User: The target is a Bet v I/Major latex protein domain-containing protein from Bacillota: MINSNNTTLLNVKLNSTEKKITNIEHVNCIMSVSYRIKDDKVMLWFQTSCKEGNNVIFEMECEYKCSIEEYDDEKEKIMNLVSNVSPKVEELVALFTSQMLVDA

The starting binder is a nanobody: QVQLVESGGGSVQAGGSLRLSCVASGDTFNLFQMGWFRQAPGKEREGVAALGAFSGKTYYADSVKGRFTVSLDNAKNTVYLQMNSLKPEDTALYYCAASSLLSYGRLRPENYGYWGQGTQVTVSA

Predicted structure:
């Protein structure tokens, strides 16, 4: 269990195009992460767009607030936080894709 | 920009082992998948093994399950492929690849945007 950081999900926005997934193996999600530092916290902002071929199925945004112990290097700190949070974001993506299958 | 550099290829007899390494550099924190692919002469490039760069989940082609292990050292931005019980049919040029996509077709080459130059693995009978 990785729990070296206090991580709080602040918000999630999901925008569905109402299209269904016909072949899960052709679904690709473009994911990006950005960060900012506010009041000694690191805010992580994940943006996700999931497509089957050229068809957007849904877009999702989520924001996490993170408190962690000090690291010597800001890049190492950010990479560690992203590493802790990304699996949680991937679980959200998996949950939403599972509900958008044509045979679901 | 991301650069991938493979190493560890070589010649080995059947039953032997090799460990491939791939060092990623550049803007790597948006890389969500990394994998190993191979191409034998006259054949299409095929997926061998992949992992979620942050989740740590691993995926293998049926032909290598139980023999190959993919792993990642996040501190060194290095992905490894441990290849055991090598067979002549494993002879190929092996490529490291990375993607900013979270893809459900994790062993499909078209889902990867960054590629290394390849390292040759030759397995003699």
């Amino acid at each position: 269990m990785i729990n070296s950081n206090n991580t709080t999900l602040l918000n999630v926005k999901l925008n569905s195009t109402e299209k269904k997934i016909t072949n899960i193996e052709h679904v690709n999600c473009i994911m990006s992460v950005s960060y900012r530092i506010k009041d000694d916290k690191v805010m992580l902002w994940f943006q996700t767009s999931c497509k089957e071929g050229n068809n957007v199925i849904f877009e999702m945004e989520c924001e996490y607030k993170c408190s962690i112990e000090e690291y010597d290097d800001e890049k190492e700190k950010i990479m560690n936080l992203v590493s802790n949070v990304s699996p949680k974001v991937e679980e959200l993506v998996a949950l939403f894709t599972s509900q958008m299958l044509v045979d679901a | 920009q991301v650069q991938l550099v493979e190493s560890g290829g070589g010649s080995v007899q059947a039953g032997g082992s090799l460990r491939l390494s791939c060092v990623a550099s550049g803007d790597t924190f948006n890389l969500f998948q990394m994998g190993w692919f191979r191409q034998a002469p006259g054949k299409e490039r095929e997926g061998v093994a992949a992992l979620g760069a942050f989740s740590g989940k691993t995926y293998y082609a049926d032909s290598v399950k139980g023999r190959f292990t993919v792993s990642l050292d996040n501190a060194k931005n290095t992905v490894y492929l441990q290849m055991n019980s090598l067979k002549p049919e494993d002879t190929a040029l092996y490529y490291c690849a990375a993607s900013s996509l979270l893809s459900y077709g994790r062993l499909r080459p078209e889902n990867y945007g960054y590629w290394g130059q390849g390292t040759q693995v030759t397995v003699s009978a």

Where does it sit?

Expert: Its CDR3 loop runs along the target's Val27 to Met31 strand, while CDR1 and CDR2 reach the neighboring helical surface around Met79. Numbering is sequential along each chain, not an antibody scheme. Every structure and binding outcome here is computed from a modeled interface rather than measured.

User: The first candidate is S55L/L102F/Y104P. Binder Ser55 grazes target Pro87 and Glu90, while binder Leu102 and Tyr104 form backbone hydrogen bonds with target Cys29 and Val27. True or false: this costs binding.

Expert: True, binding is predicted to drop, and no reliable pose emerges. Proline lacks a backbone NH and may disrupt the strand pairing, though its effect isn't isolated.

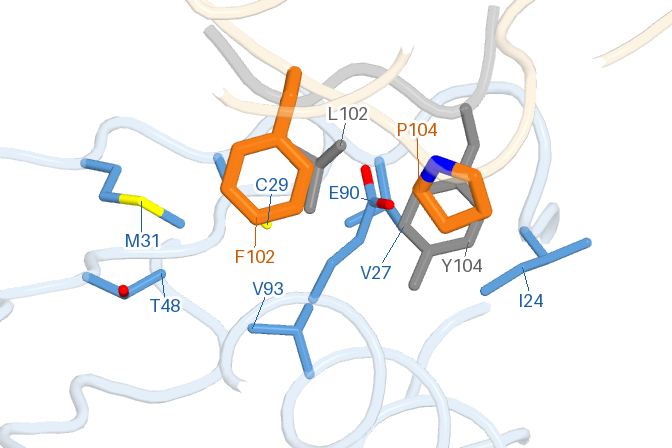
L102F/Y104P near target Val27, Cys29 and Met31, with old side chains gray, new ones orange and target residues blue. These views use one predicted model apiece and draw its polar contacts as dashes; a bond that most other predictions lack is treated as absent in the text.

User: Binder Asn111 hydrogen-bonds to target Asn28. True or false: N111D outperforms the parent sequence.

Expert: False, they are predicted to roughly tie, so the parent stays. Aspartate keeps that bond, probably as an acceptor.

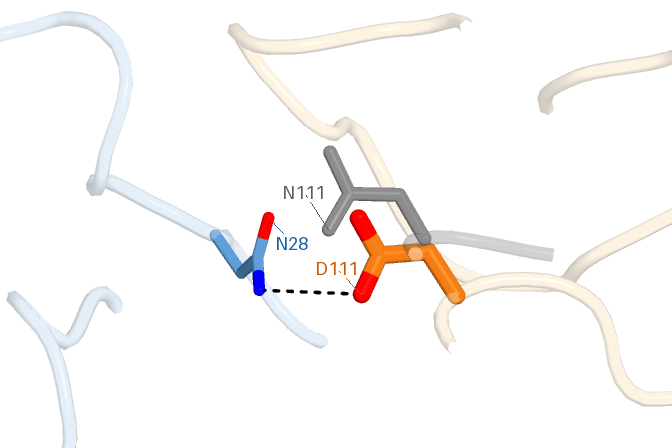
N111D beside target Asn28.

User: Binder Phe29 rests against target Val33 and Met79, and binder Tyr104 against target Ile24, Val27 and Thr97. Should F29R/S55W/Y104W bind less well?

Expert: Yes, weaker binding is expected. Its placement is uncertain, but charge on a nonpolar patch or extra bulk could be responsible.

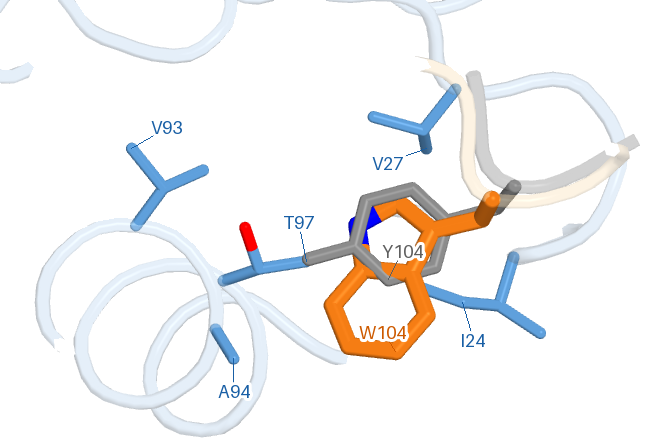
Y104W near target Ile24, Val27 and Thr97.

User: F29G/S100D/Y104N replaces the same aromatics plus binder Ser100, which skims target Cys29 and Met31. Stronger, weaker or unchanged?

Expert: Weaker, by prediction, with no dependable pose. Removing both rings probably sacrifices hydrophobic packing.

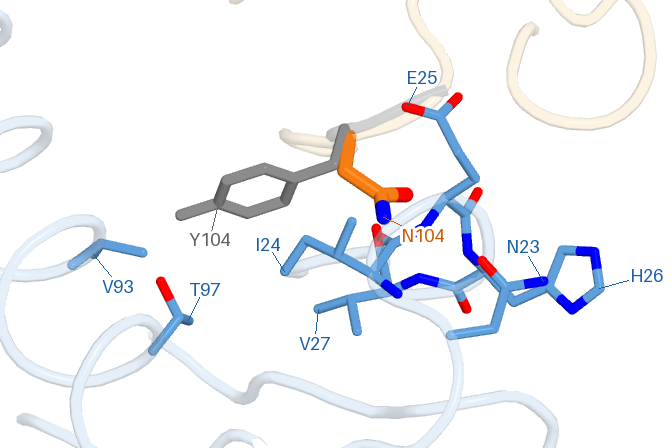
Y104N overlaid on the parent's pose, near target Ile24, Val27 and Thr97.

User: Binder Arg108 lightly contacts target Glu25 and His26. True or false: R108S costs binding.

Expert: False, predicted binding is retained. Serine makes no lasting contact, suggesting the arginine contributes little here. The parent stays.

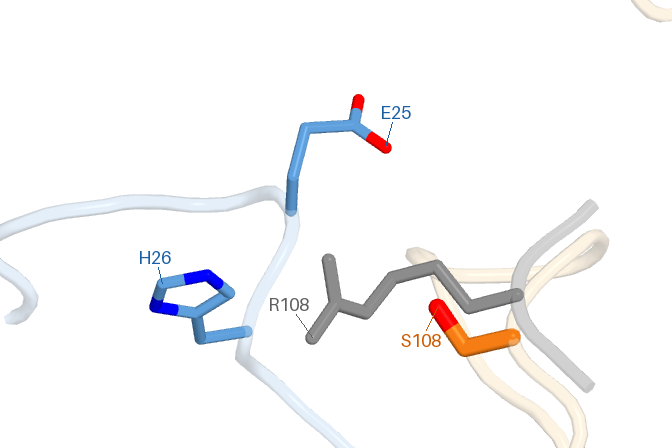
R108S near target Glu25 and His26.

User: Binder Gly105 just reaches target Glu25. True or false: G105D outperforms the parent sequence.

Expert: True, it is predicted to, and becomes the parent. Binder Ser100 gains a backbone bond with target Met31. However, the aspartate sits near like-charged target Glu25, and packing with target Val93 and a hydrogen bond to target Thr97 disappear, so the contacts don't readily explain the gain.

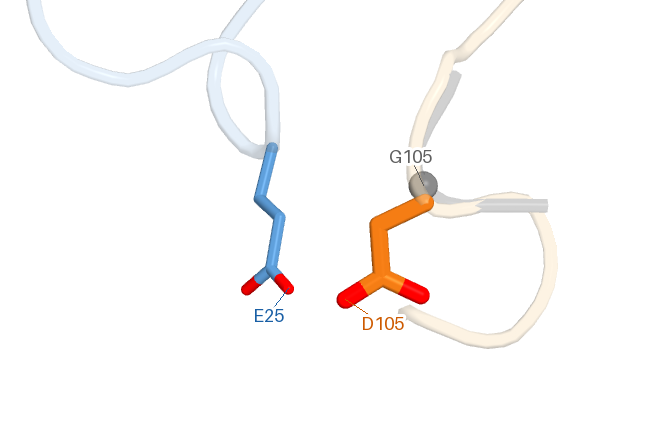
G105D beside target Glu25.

User: Binder Ala53 has no stable contact, Ser55 only slight ones, and Tyr104 still lies against target Ile24, Val27 and Thr97. Should A53R/S55N/Y104F bind less well?

Expert: No, better binding is expected, and all three carry forward. Binder Asn55 meets target Pro87 and hydrogen-bonds to target Glu90. Binder Arg53 grazes target Met79, while binder Phe104 keeps its backbone bond and touches target Ile24 and Glu25. The new hydrogen bond may help, but no substitution is tested alone.

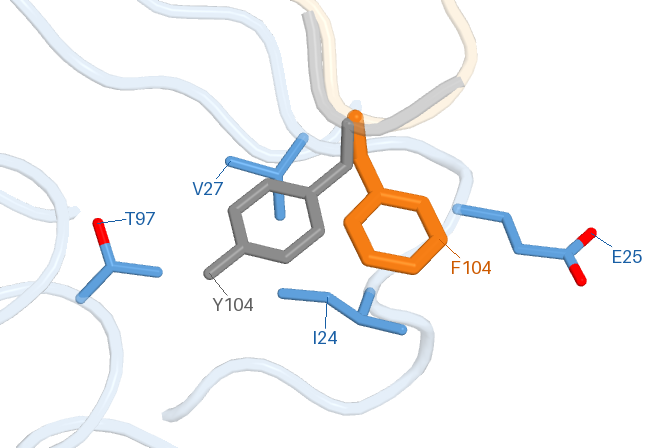
Y104F among target Ile24, Glu25, Val27 and Thr97.

User: In this parent, binder Asn111 still bonds to target Asn28. Is N111D stronger, weaker or unchanged?

Expert: Much weaker, in the prediction. That bond survives, but binder Phe104 loses its backbone bond with target Val27, hinting that the substitution now disturbs CDR3's alignment.

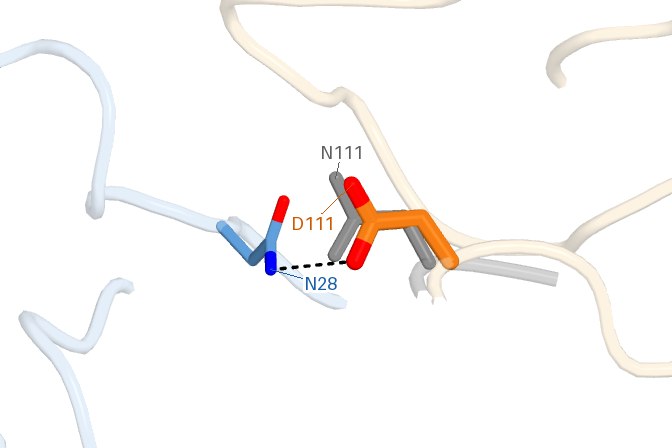
N111D with target Asn28.

User: Binder Leu102 pairs with target Cys29 and nestles against target Met31 and Glu90. True or false: L102Y costs binding.

Expert: True, a loss is predicted. Tyrosine keeps those contacts and adds target Val93, but binder Phe54 leaves target Pro87. The larger side chain may shift neighboring packing.

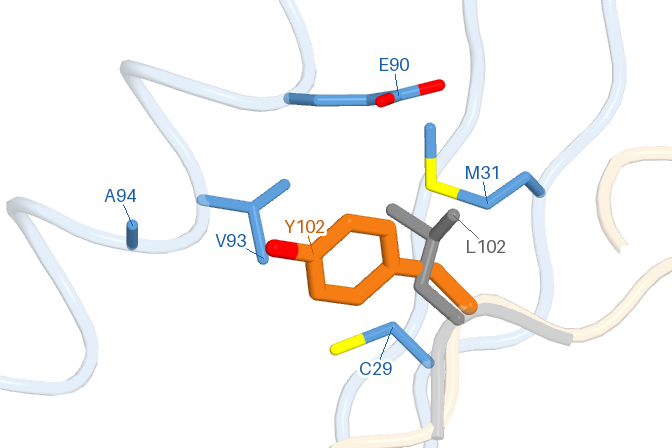
L102Y near target Met31, Glu90 and Val93.

User: Binder Asp105 brushes target Glu25, while binder Leu102 and Asn111 hold the target strand. True or false: L102F/D105G/N111D outperforms the parent sequence.

Expert: False, it is predicted to fall far short, without a trustworthy pose. N111D, already damaging alone in this parent, may contribute.

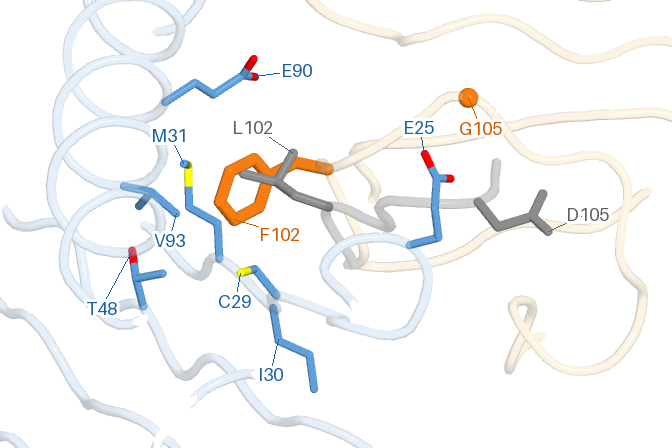
L102F/D105G near target Glu25, Met31 and Glu90.

User: Should L102F alone, replacing the leucine against target Met31 and Glu90, bind less well?

Expert: Yes, far weaker binding is expected. The ring keeps target Met31 and reaches target Val93, but leaves Glu90. As with tyrosine, an aromatic seems to fit this parent poorly, though the contacts don't explain so large a drop.

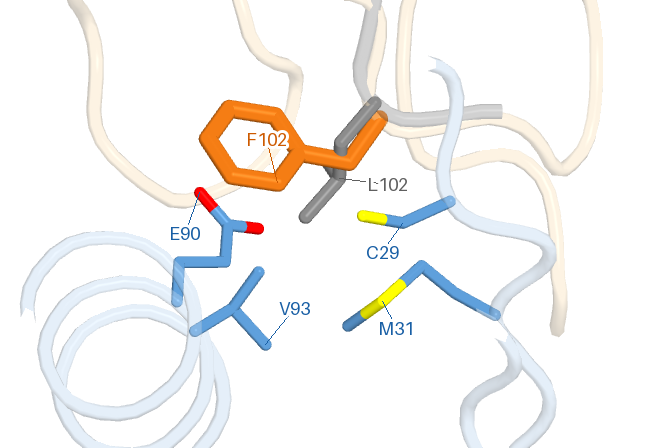
L102F among target Cys29, Met31, Glu90 and Val93.

User: Binder Phe29 now touches target Val33, Tyr35, Ile78, Met79 and Val82. Binder Asn30 bonds to target Val33's backbone, and binder Asn111 to target Asn28. Is F29N/N30Y/N111L stronger, weaker or unchanged?

Expert: Much weaker, as modeled, with its position unresolved. Losing a hydrophobic anchor and both hydrogen-bonding amides is a plausible cause.

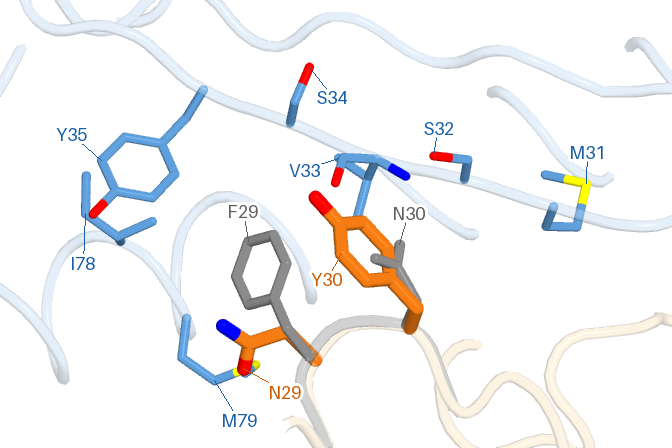
F29N/N30Y overlaid on the parent's pose, near target Val33, Tyr35 and Met79.

User: Binder Phe32 lies against target Met31 and Val33. True or false: F32R costs binding.

Expert: True, the predicted loss is large. Arginine hydrogen-bonds to target Ser86 and Met31's backbone, but binder Ser100 and Leu102 lose their hold on that methionine. The new bonds may not repay the disruption.

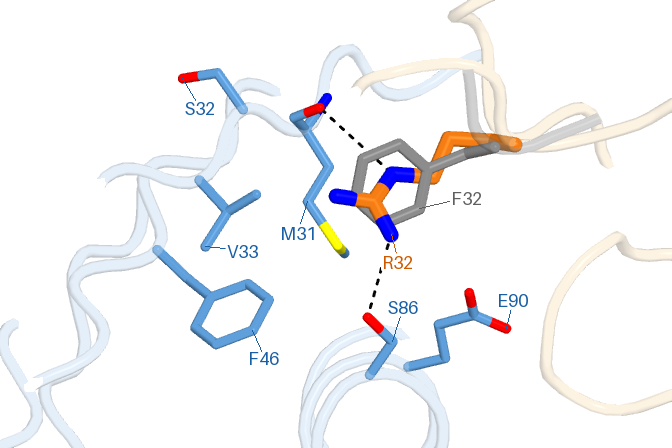
F32R near target Met31, Ser86 and Glu90.

User: Binder Asp105 only skims target Glu25. True or false: reverting it with D105G outperforms the parent sequence.

Expert: False, much weaker binding is predicted. Glycine grazes target Glu25 and Val27. Packing on target Val93 grows, but binder Ser100 loses its backbone bond and binder Phe29 leaves target Tyr35. The aspartate may act indirectly, through loop shape.

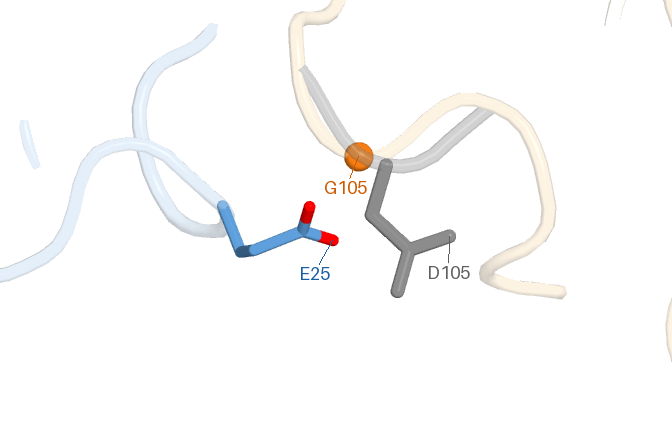
D105G beside target Glu25.

User: Binder Asn30 and Phe32 contact the target's Met31 to Val33 stretch, and binder Leu101 covers target Asn28 and Ile30. Should N30F/F32E/L101W bind less well?

Expert: Yes, far weaker binding is expected, and no clear pose forms. Bulky rings may crowd the strand, and glutamate could repel target Glu90.

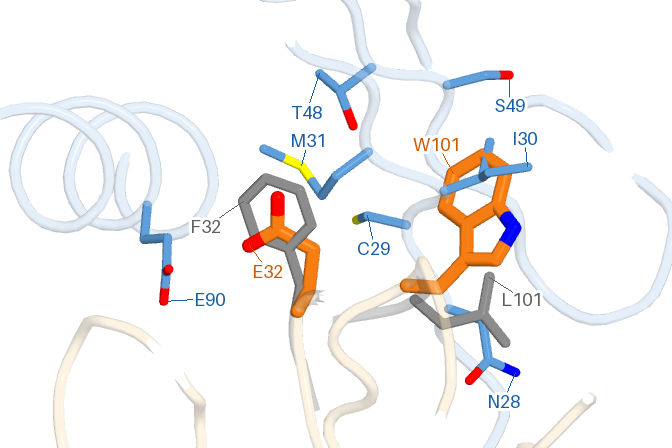
F32E/L101W overlaid on the parent's pose, near target Asn28, Ile30, Met31 and Glu90.

User: Binder Phe32 and Leu102 share target Met31, and binder Asp105 borders target Glu25. Is F32R/L102F/D105G stronger, weaker or unchanged?

Expert: Stronger, by prediction, and it becomes the parent, although each substitution alone is far worse. Binder Arg32 forms a salt bridge with target Glu90, binder Phe102 fits against target Met31, Glu90 and Val93, and binder Gly105 makes a backbone bond with target Glu25. Neither the bridge nor that bond appears with the single substitutions, suggesting the loops settle differently when they change together.

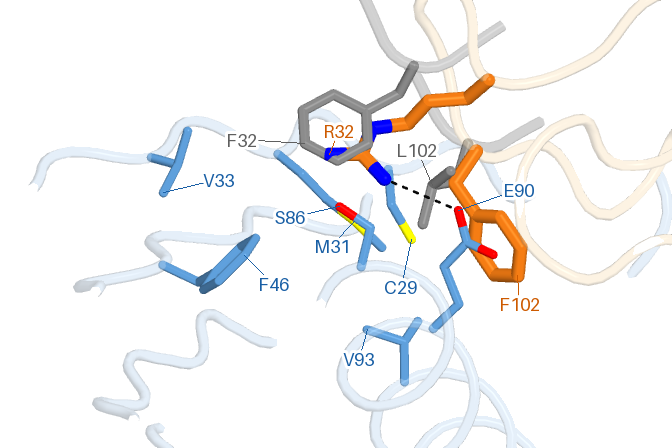
F32R/L102F near target Met31, Glu90 and Val93.

User: Binder Phe29 touches target Met79 and Val82, binder Gly105 pairs with target Glu25, and binder Arg108 now hydrogen-bonds to target His26. True or false: F29N/G105M/R108N costs binding.

Expert: True, a large loss is predicted, with no credible placement. The candidate probably weakens both the helical contact and the grip on the target's loop.

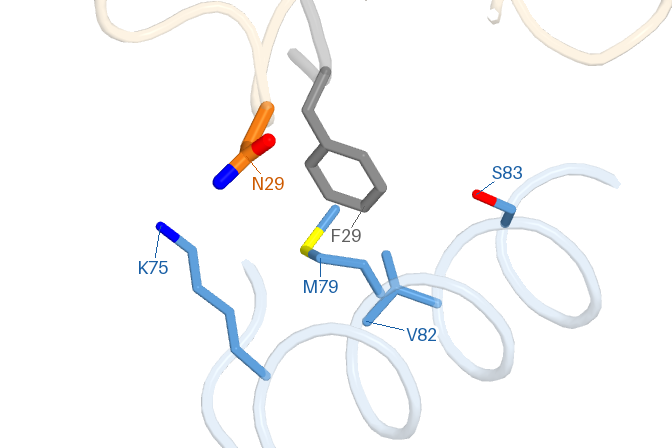
F29N near target Met79 and Val82.

User: Binder Asn111 still bonds to target Asn28. True or false: N111D outperforms this parent sequence.

Expert: False, it is predicted to do far worse. The bond persists, but binder Arg108 loses its packing on target Glu25 and its bond to target His26. The added negative charge may divert that arginine.

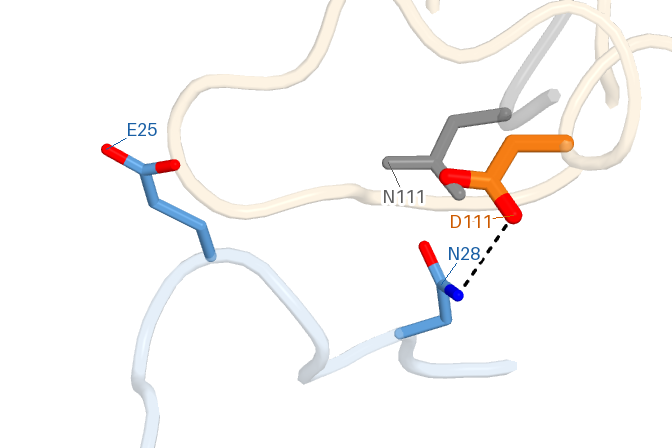
N111D near target Glu25 and Asn28.

User: Which design is best overall?

Expert: The one carrying F32R/A53R/S55N/L102F/Y104F, with a confidently modeled interface and far better predicted binding than the start: QVQLVESGGGSVQAGGSLRLSCVASGDTFNLRQMGWFRQAPGKEREGVAALGRFNGKTYYADSVKGRFTVSLDNAKNTVYLQMNSLKPEDTALYYCAASSLFSFGRLRPENYGYWGQGTQVTVSA

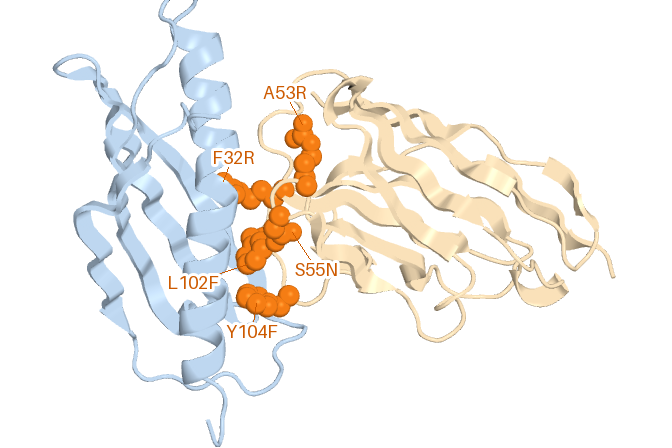
The final complex, with the target pale blue, the binder pale orange and side chains that differ from the start as orange spheres.

User: What does this target want from a binder?

Expert: The predictions favor a CDR3 whose backbone pairs with target Glu25, Val27 and Cys29, with binder Phe102 and Phe104 covering the nonpolar surface between strand and helix. Binder Phe29 and Phe54 supply hydrophobic packing along target Met79 to Pro87. Polar partners surround these: binder Arg32 and Asn55 for target Glu90, binder Ser103 and Asn111 for target Asn28, and binder Arg108 for target His26.

In the binder, the predictions disfavor Asp111, which is tolerated only in the starting sequence, and every combination tried that removes Phe29. They favor Arg32, Phe102 and Gly105 as a set, so avoid judging such coupled substitutions only one at a time.